The target is the toxin CcdB, from Pseudomonadota.

Target sequence: MAQFDVFRNPSVAQAQGFPYFVVIQSDQLDHLPTRLVMPLQRLSATPPANVPRRLALTVEVEGERFFLASHQCAPWPARLLKKPVANVTAQADALRDALDAVISGV

Starting minibinder: SLEMIVLDMLTMAKMLLEALVREGSDSKEDFNISMSYIKLVGRVLKKSGNKKIEKLFNKKFGEAKTIKELLEAARIVKSALENQ

This is the structural model for those sequences.
Amino acid sequence: MAQFDVFRNPSVAQAQGFPYFVVIQSDQLDHLPTRLVMPLQRLSATPPANVPRRLALTVEVEGERFFLASHQCAPWPARLLKKPVANVTAQADALRDALDAVISGV
Amino acid sequence: SLEMIVLDMLTMAKMLLEALVREGSDSKEDFNISMSYIKLVGRVLKKSGNKKIEKLFNKKFGEAKTIKELLEAARIVKSALENQ
Repeated sequence: MAQFDVFRNPSVAQAQGFPYFVVIQSDQLDHLPTRLVMPLQRLSATPPANVPRRLALTVEVEGERFFLASHQCAPWPARLLKKPVANVTAQADALRDALDAVISGV
Repeated sequence: SLEMIVLDMLTMAKMLLEALVREGSDSKEDFNISMSYIKLVGRVLKKSGNKKIEKLFNKKFGEAKTIKELLEAARIVKSALENQ
């Protein structure tokens, strides 16, 4: 498991709206029992018009784009993060920008 | 609104708790991980000023002793906030 690995959401009830999580925690913190994750929200589930511009940042996974739900970041037990389906290191700037928008408010 | 943020955070809490229930977890560590996030939800909820939902939140999460009970509490509080 590595930073920017993408995992399927195991929640059946919520997977329609949030099919994936991405690990945003640095690999230098890989000794901790949890990982900070960000859910990836399906575009069809939420209209972007009601989301602040900086919070409407997106990422591409397997040819599809998703909203970066940076306001919903949460710790997950690392042992639940199995079988990554993608890694989005190449798009790290978009994830950093989404986090900056939540932290800075700009 | 802060209430919409609370709803989103409760959705994330439910996802975690559902994954833990599916794993059959009853560990104190997993309970504490979940509760640390739930406490953050409570702080945002308190800032929202919705005292009715805050009282329900404190009651249901304060009573919960197991991960399954945390999941039920999250479902109840989220539903109550949605139907307000």

Every structure and outcome here is computed rather than measured, by predicting the complex and assessing its interface.

## Design 1: position 8

Q: What happens with D to L at position 8, in the binder's first helix?

A: The design ranks lower than its parent, the starting sequence, which is kept. D8 rests against the target's H71 and Q72, with a hydrogen bond to H71 and a backbone hydrogen bond to Q72. With leucine, the binder cannot be placed reliably, plausibly because a hydrocarbon side chain cannot replace aspartate's hydrogen bonding.

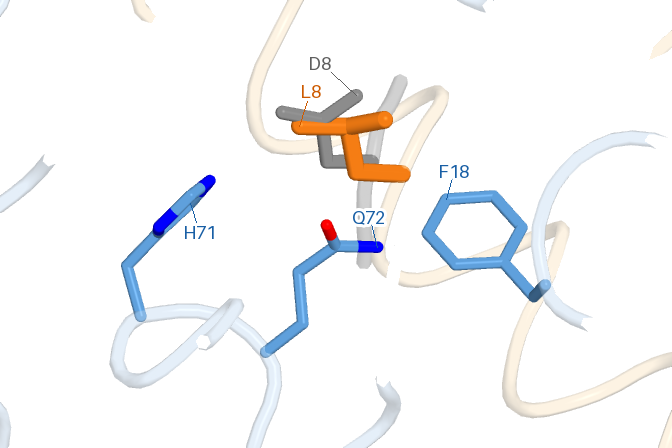
D to L at position 8, with the old side chain in gray, the new one in orange, and target residues F18, H71 and Q72 in blue. These views use one predicted model apiece and draw its polar contacts as dashes; the text goes by what most predictions agree on, which may be fewer bonds.

## Design 2: position 14

Q: How does K to I at position 14, also in the first helix, compare?

A: Predicted affinity is about the same, and the parent stays. Lysine only grazes the target's Q14, as does isoleucine, which suggests that the positive charge here contributes little.

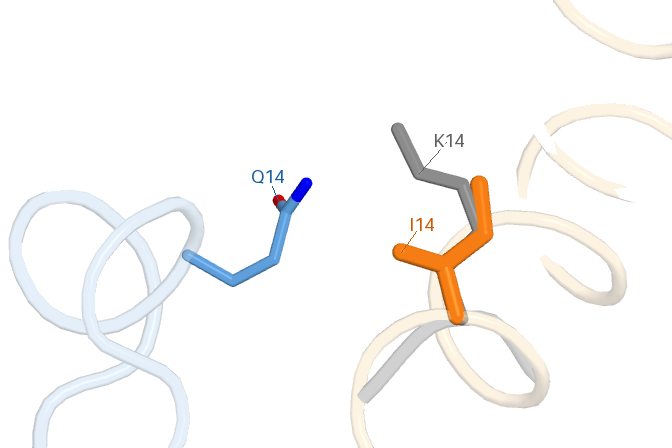
K to I at position 14, beside target residue Q14.

## Design 3: positions 14 and 30

Q: What comes of pairing K to H at position 14 with D to Q at position 30, in the second helix?

A: The modelled interface deteriorates, and neither mutation is kept. In the parent, D30 forms a salt bridge with the target's R79, while K14 is peripheral. The new complex is too uncertain to read. Losing the charge pair to a neutral glutamine is a likely cause, but histidine may share the blame.

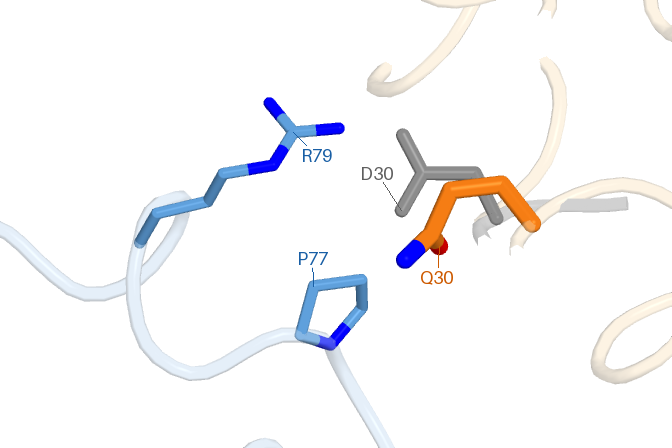
D to Q at position 30, with target residues P77 and R79.

## Design 4: position 16

Q: What does L to F at position 16, in the first helix, do?

A: It is expected to reduce affinity, so leucine stays. L16 nestles against the nonpolar rings of the target's W76 and P77. Phenylalanine is also hydrophobic, yet gives no dependable binding arrangement. Its larger, stiffer side chain may not fit this surface.

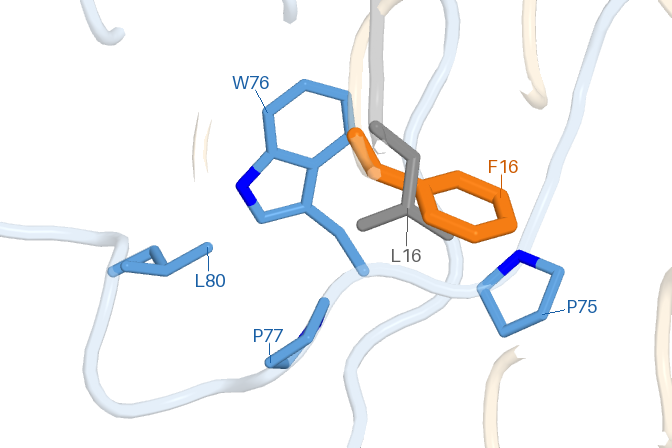
L to F at position 16, with target residues P75, W76, P77 and L80.

## Design 5: positions 11 and 16

Q: How does the first helix take T to L at position 11 together with L to Y at position 16?

A: Predicted affinity is lower, and the parent stands. T11 only skims the target's Q14, F18 and Q72, and the new contacts cannot be established. Both designs with an aromatic ring at 16 lose ground, consistent with limited room beside the target's W76 and P77, although leucine at 11 could also contribute.

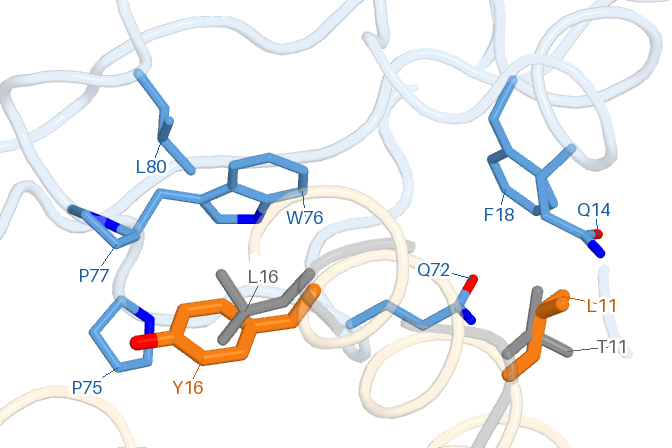
T to L at position 11 and L to Y at position 16, with target residues including Q14, F18, W76 and P77.

## Design 6: position 22

Q: Does R to V at position 22, late in the first helix, make a difference?

A: The ranking hardly moves, and arginine is retained. Either side chain just brushes the target's P10. The binder's E18 settles against the target's S11, with no evident overall benefit.

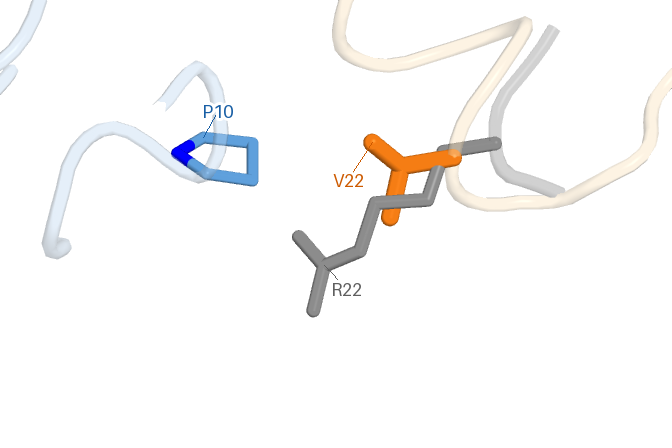
R to V at position 22, beside target residue P10.

## Design 7: positions 25 and 37

Q: What about S to E at position 25, in the loop, with Y to I at position 37, in the second helix?

A: The modelled interaction gets weaker, and both are dropped. In the parent, S25 lies at the edge of the target's R79 and Y37 leans on its A74. The prediction leaves the new binder's placement unsettled. Isoleucine may lack the reach of tyrosine, but the two effects cannot be separated.

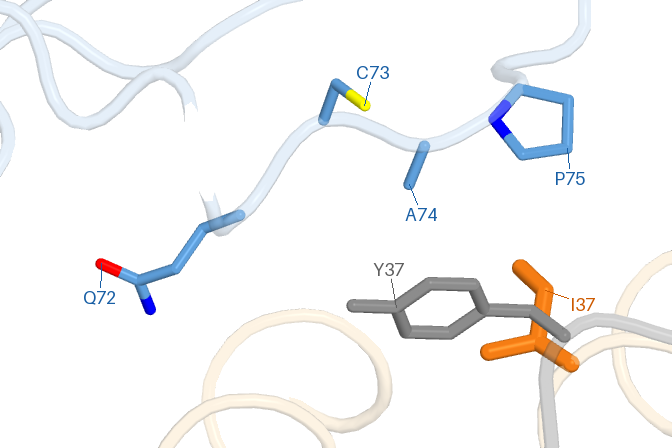
Y to I at position 37, with target residues Q72, C73, A74 and P75.

## Design 8: position 28

Q: What follows from K to E at position 28, a charge reversal in the second helix?

A: Predicted affinity is essentially unchanged, so the parent remains. Neither residue makes a lasting contact with CcdB, which probably explains why either charge is tolerated.

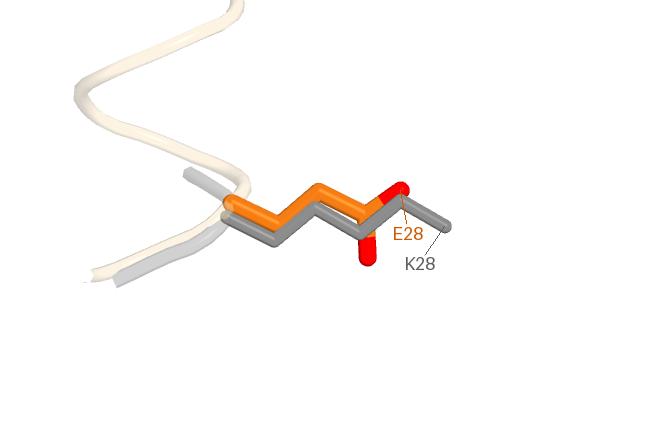
K to E at position 28, with no target residue near enough to draw.

## Design 9: positions 8 and 33

Q: How does D to L at position 8 fare alongside I to K at position 33, in the second helix?

A: This design ranks far lower and is discarded. No trustworthy complex emerges. Besides removing the aspartate that bonds to the target's H71, it puts a charge where I33 sits against the target's T34 and P77. The drop is larger than with leucine at 8 alone, suggesting that lysine adds a penalty of its own.

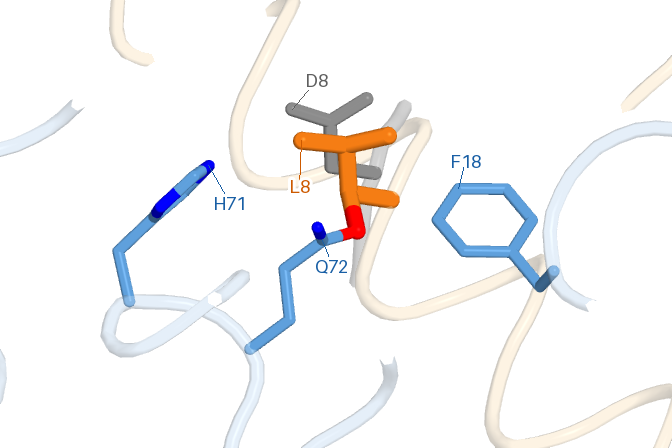
D to L at position 8, with target residues F18, H71 and Q72.

## Design 10: position 9

Q: What is the effect of M to R at position 9, in the first helix?

A: The modelled interface improves, and this design becomes the parent. Methionine has no consistent partner on the target, whereas arginine hydrogen bonds to the backbone of the target's H71. Its long side chain, tipped with hydrogen bond donors, seems well suited to reaching the loop that D8 already holds. The binder's E18 also lies closer against the target's S11.

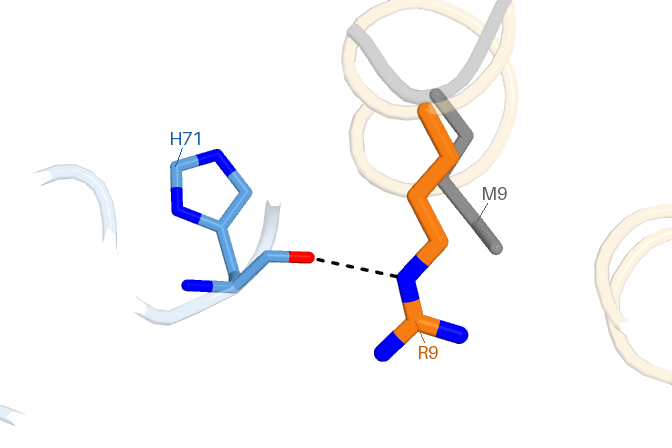
M to R at position 9, beside target residue H71.

## Design 11: positions 8 and 30

Q: With R9 in place, what do D to S at position 8 and D to E at position 30 do?

A: Together they are expected to reduce affinity sharply, and neither is adopted. The binding geometry becomes uncertain. Serine lacks the charge and reach that D8 brings to the target's H71, while glutamate keeps its charge but may be too long for the same salt bridge with the target's R79. Either or both could be responsible.

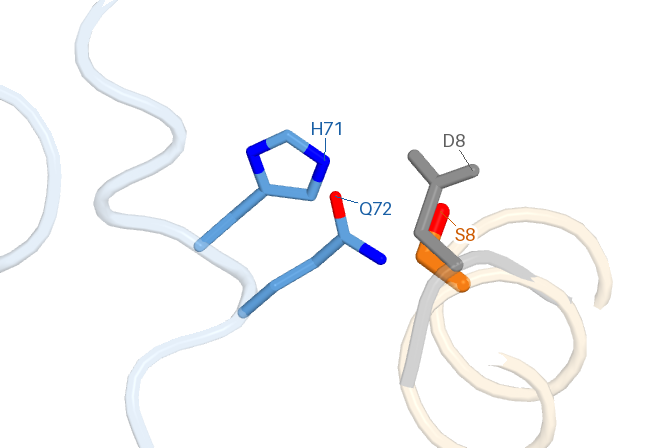
D to S at position 8, with target residues H71 and Q72.

## Design 12: position 15

Q: Where does M to S at position 15, midway along the first helix, leave the design?

A: Predicted affinity is far lower, so methionine stays. M15 fits among the target's S11, Q14, F18 and F21, where a flexible, nonpolar chain can mould itself to the aromatic rings. Small, polar serine probably leaves that space unfilled, though the model offers no reliable structure to confirm it.

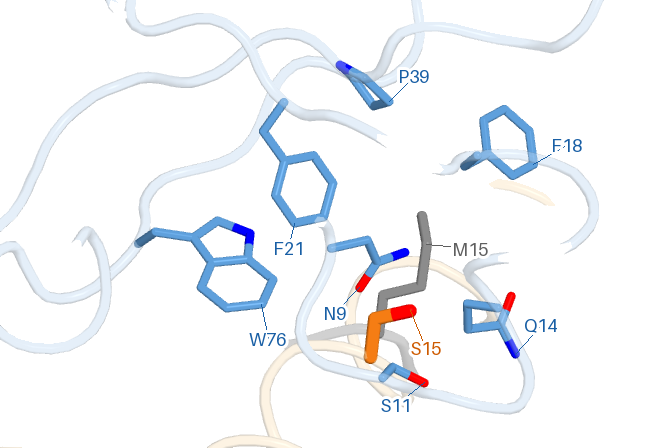
M to S at position 15, with target residues including S11, Q14, F18 and F21.

## Design 13: position 37

Q: How does Y to V at position 37 compare with the parent?

A: It ranks lower, and tyrosine is kept. Valine touches the target's P75 in place of A74. A short, branched side chain probably covers this target strand less well than a ring, which also fits the earlier design containing isoleucine here.

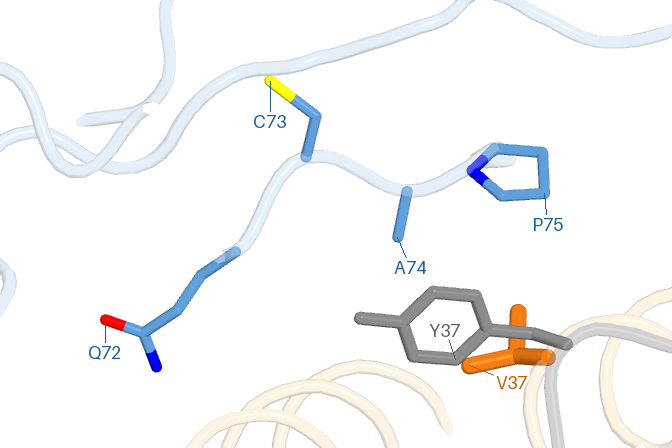
Y to V at position 37, with target residues Q72, C73, A74 and P75.

## Design 14: position 9

Q: What happens with R to T at position 9?

A: The modelled interaction weakens, so R9 remains. Threonine, apparently too short, loses the hydrogen bond to the target's H71 backbone. Elsewhere, the binder's M12 loses contact with the target's A74 and W76, and its I33 with the target's T34. New contacts from binder L16 to target P77 and from binder Y37 to the target's P75 backbone do not make up the difference.

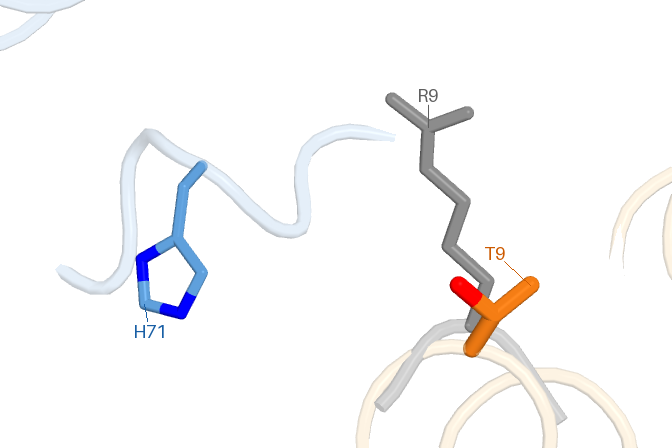
R to T at position 9, beside target residue H71.

## Design 15: positions 11 and 12

Q: What results from T to Q at position 11 plus M to S at position 12, neighbours in the first helix?

A: Predicted affinity is far higher, and both mutations pass into the new parent. Where threonine made only glancing contact, Q11 hydrogen bonds to the target's Q14 and lies against its F18. Position 12 gives up methionine's contacts with the target's F21, P39, A74 and W76, and serine instead tucks against the target's Q72, hydrogen bonding to its backbone. Meanwhile, the binder's M15 picks up the contact with the target's P39.

Well-placed polar bonds appear to outweigh the lost hydrophobic contact, though neither mutation is tested alone, so the credit belongs to the pair.

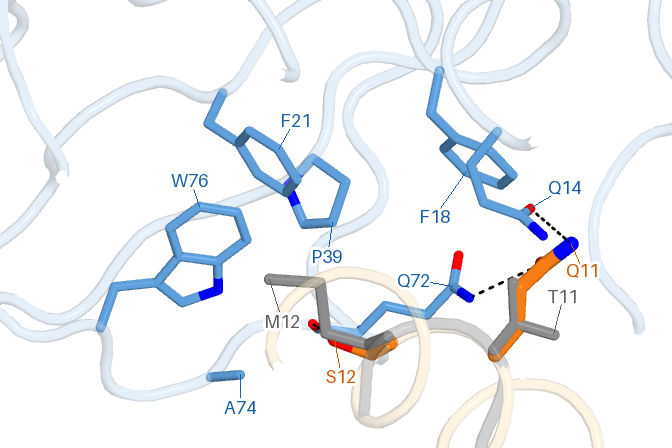
T to Q at position 11 and M to S at position 12, with target residues including Q14, F18, P39 and Q72.

## Design 16: position 41

Q: Does V to I at position 41, in the second helix, change anything?

A: The design ranks higher and takes over as the parent. Neither side chain holds a contact with the target, so the contacts do not explain the gain. The extra carbon might improve packing within the binder, but that is a guess.

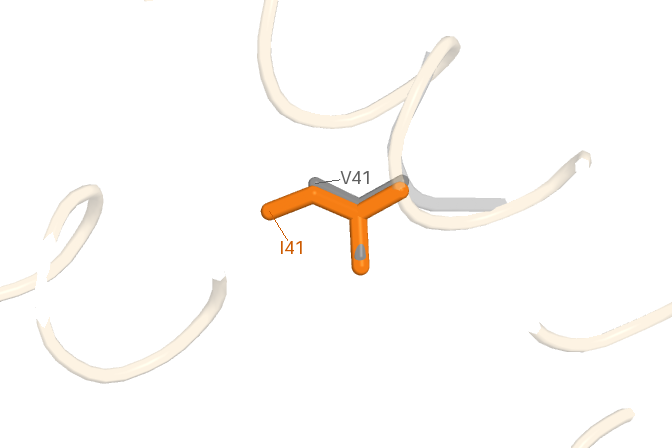
V to I at position 41, with no target residue close enough to show.

## Design 17: position 25

Q: How does the loop respond to S to Y at position 25?

A: The modelled interface deteriorates, and serine stays. Serine scarcely reaches the target's R79, whereas tyrosine rests on the target's R79 and L80 and hydrogen bonds to its K82. The binder's I33 also gains contact with the target's P77. These additions do not account for the decline; perhaps the loop accommodates a bulky ring poorly.

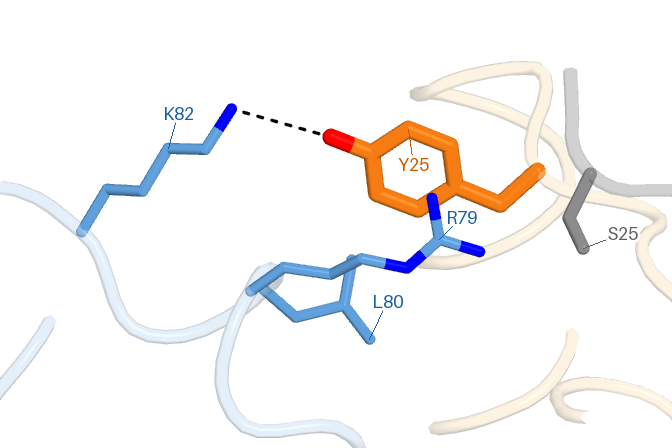
S to Y at position 25, with target residues R79, L80 and K82.

## Design 18: position 18

Q: What does E to T at position 18, in the first helix, bring?

A: The design ranks about level with the parent, which is retained. E18 touches and hydrogen bonds to the target's S11. Threonine bonds to the target's Q14 instead, while the binder's Q11 loses its own bond to that residue. This looks like an exchange of partners with little net effect.

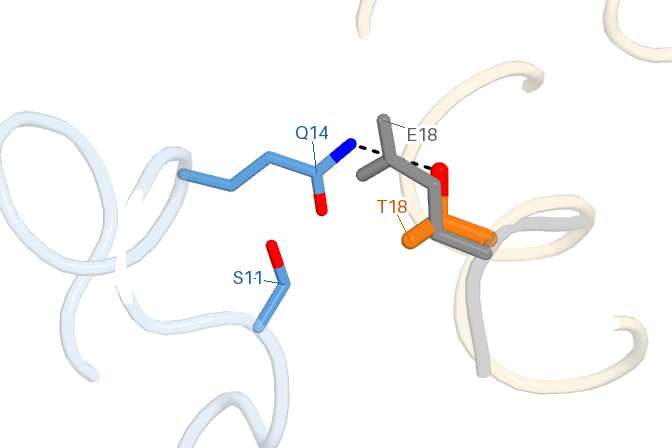
E to T at position 18, with target residues S11 and Q14.

## The best design

Design 16 is the best overall, ranking far higher than the start and with a confidently predicted interface. It carries M to R at position 9, T to Q at position 11, M to S at position 12 and V to I at position 41.

Final sequence: SLEMIVLDRLQSAKMLLEALVREGSDSKEDFNISMSYIKLIGRVLKKSGNKKIEKLFNKKFGEAKTIKELLEAARIVKSALENQ

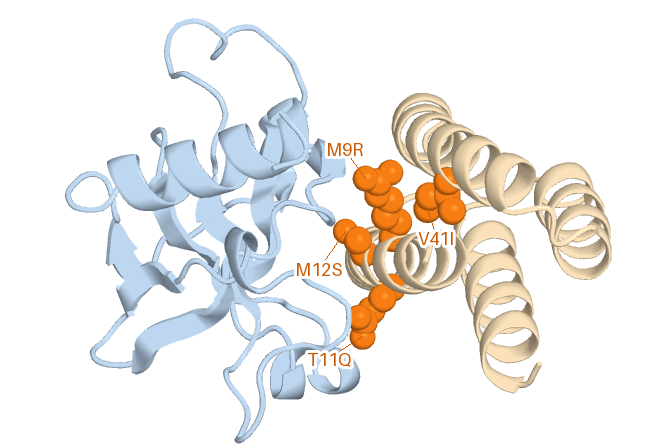
The whole final complex, with the target in pale blue, the binder in pale orange and the side chains that differ from the start as orange spheres.

## What CcdB wants from a binder

The predictions favor a first helix that meets the target's H71 and Q72 loop with hydrogen bonds. That means aspartate at binder position 8, which in the final complex also bonds to the target's N50, and a long donor such as arginine at 9. They also favor the pairing of a small serine at 12, for the target's Q72 backbone, with glutamine at 11, for its Q14 and F18.

Further along, the preference turns hydrophobic. Methionine at 15 covers the target's F18, F21 and P39, and leucine at 16 meets its W76. The binder's A19 and L20 extend this face to the target's W76 and L80, though neither is varied. On the second helix, the favored set is aspartate at 30 for the target's R79, isoleucine at 33 for its T34 and P75, and tyrosine at 37, which lies over the target's A74 and P75 and bonds to its C73 backbone. The evidence for 30 and 33 comes only from paired mutations. Isoleucine is preferred to valine at 41, without steady target contact.

The predictions argue against replacing D8, shortening the side chains at 9, 15 or 37, putting an aromatic ring at 16 or 25, or placing lysine at 33. Positions 14, 18, 22 and 28 tolerate the single mutations tried. Extra contact alone does not guarantee higher predicted affinity: the modelled interface favors polar groups that reach specific partners, beside a well-fitted hydrophobic patch.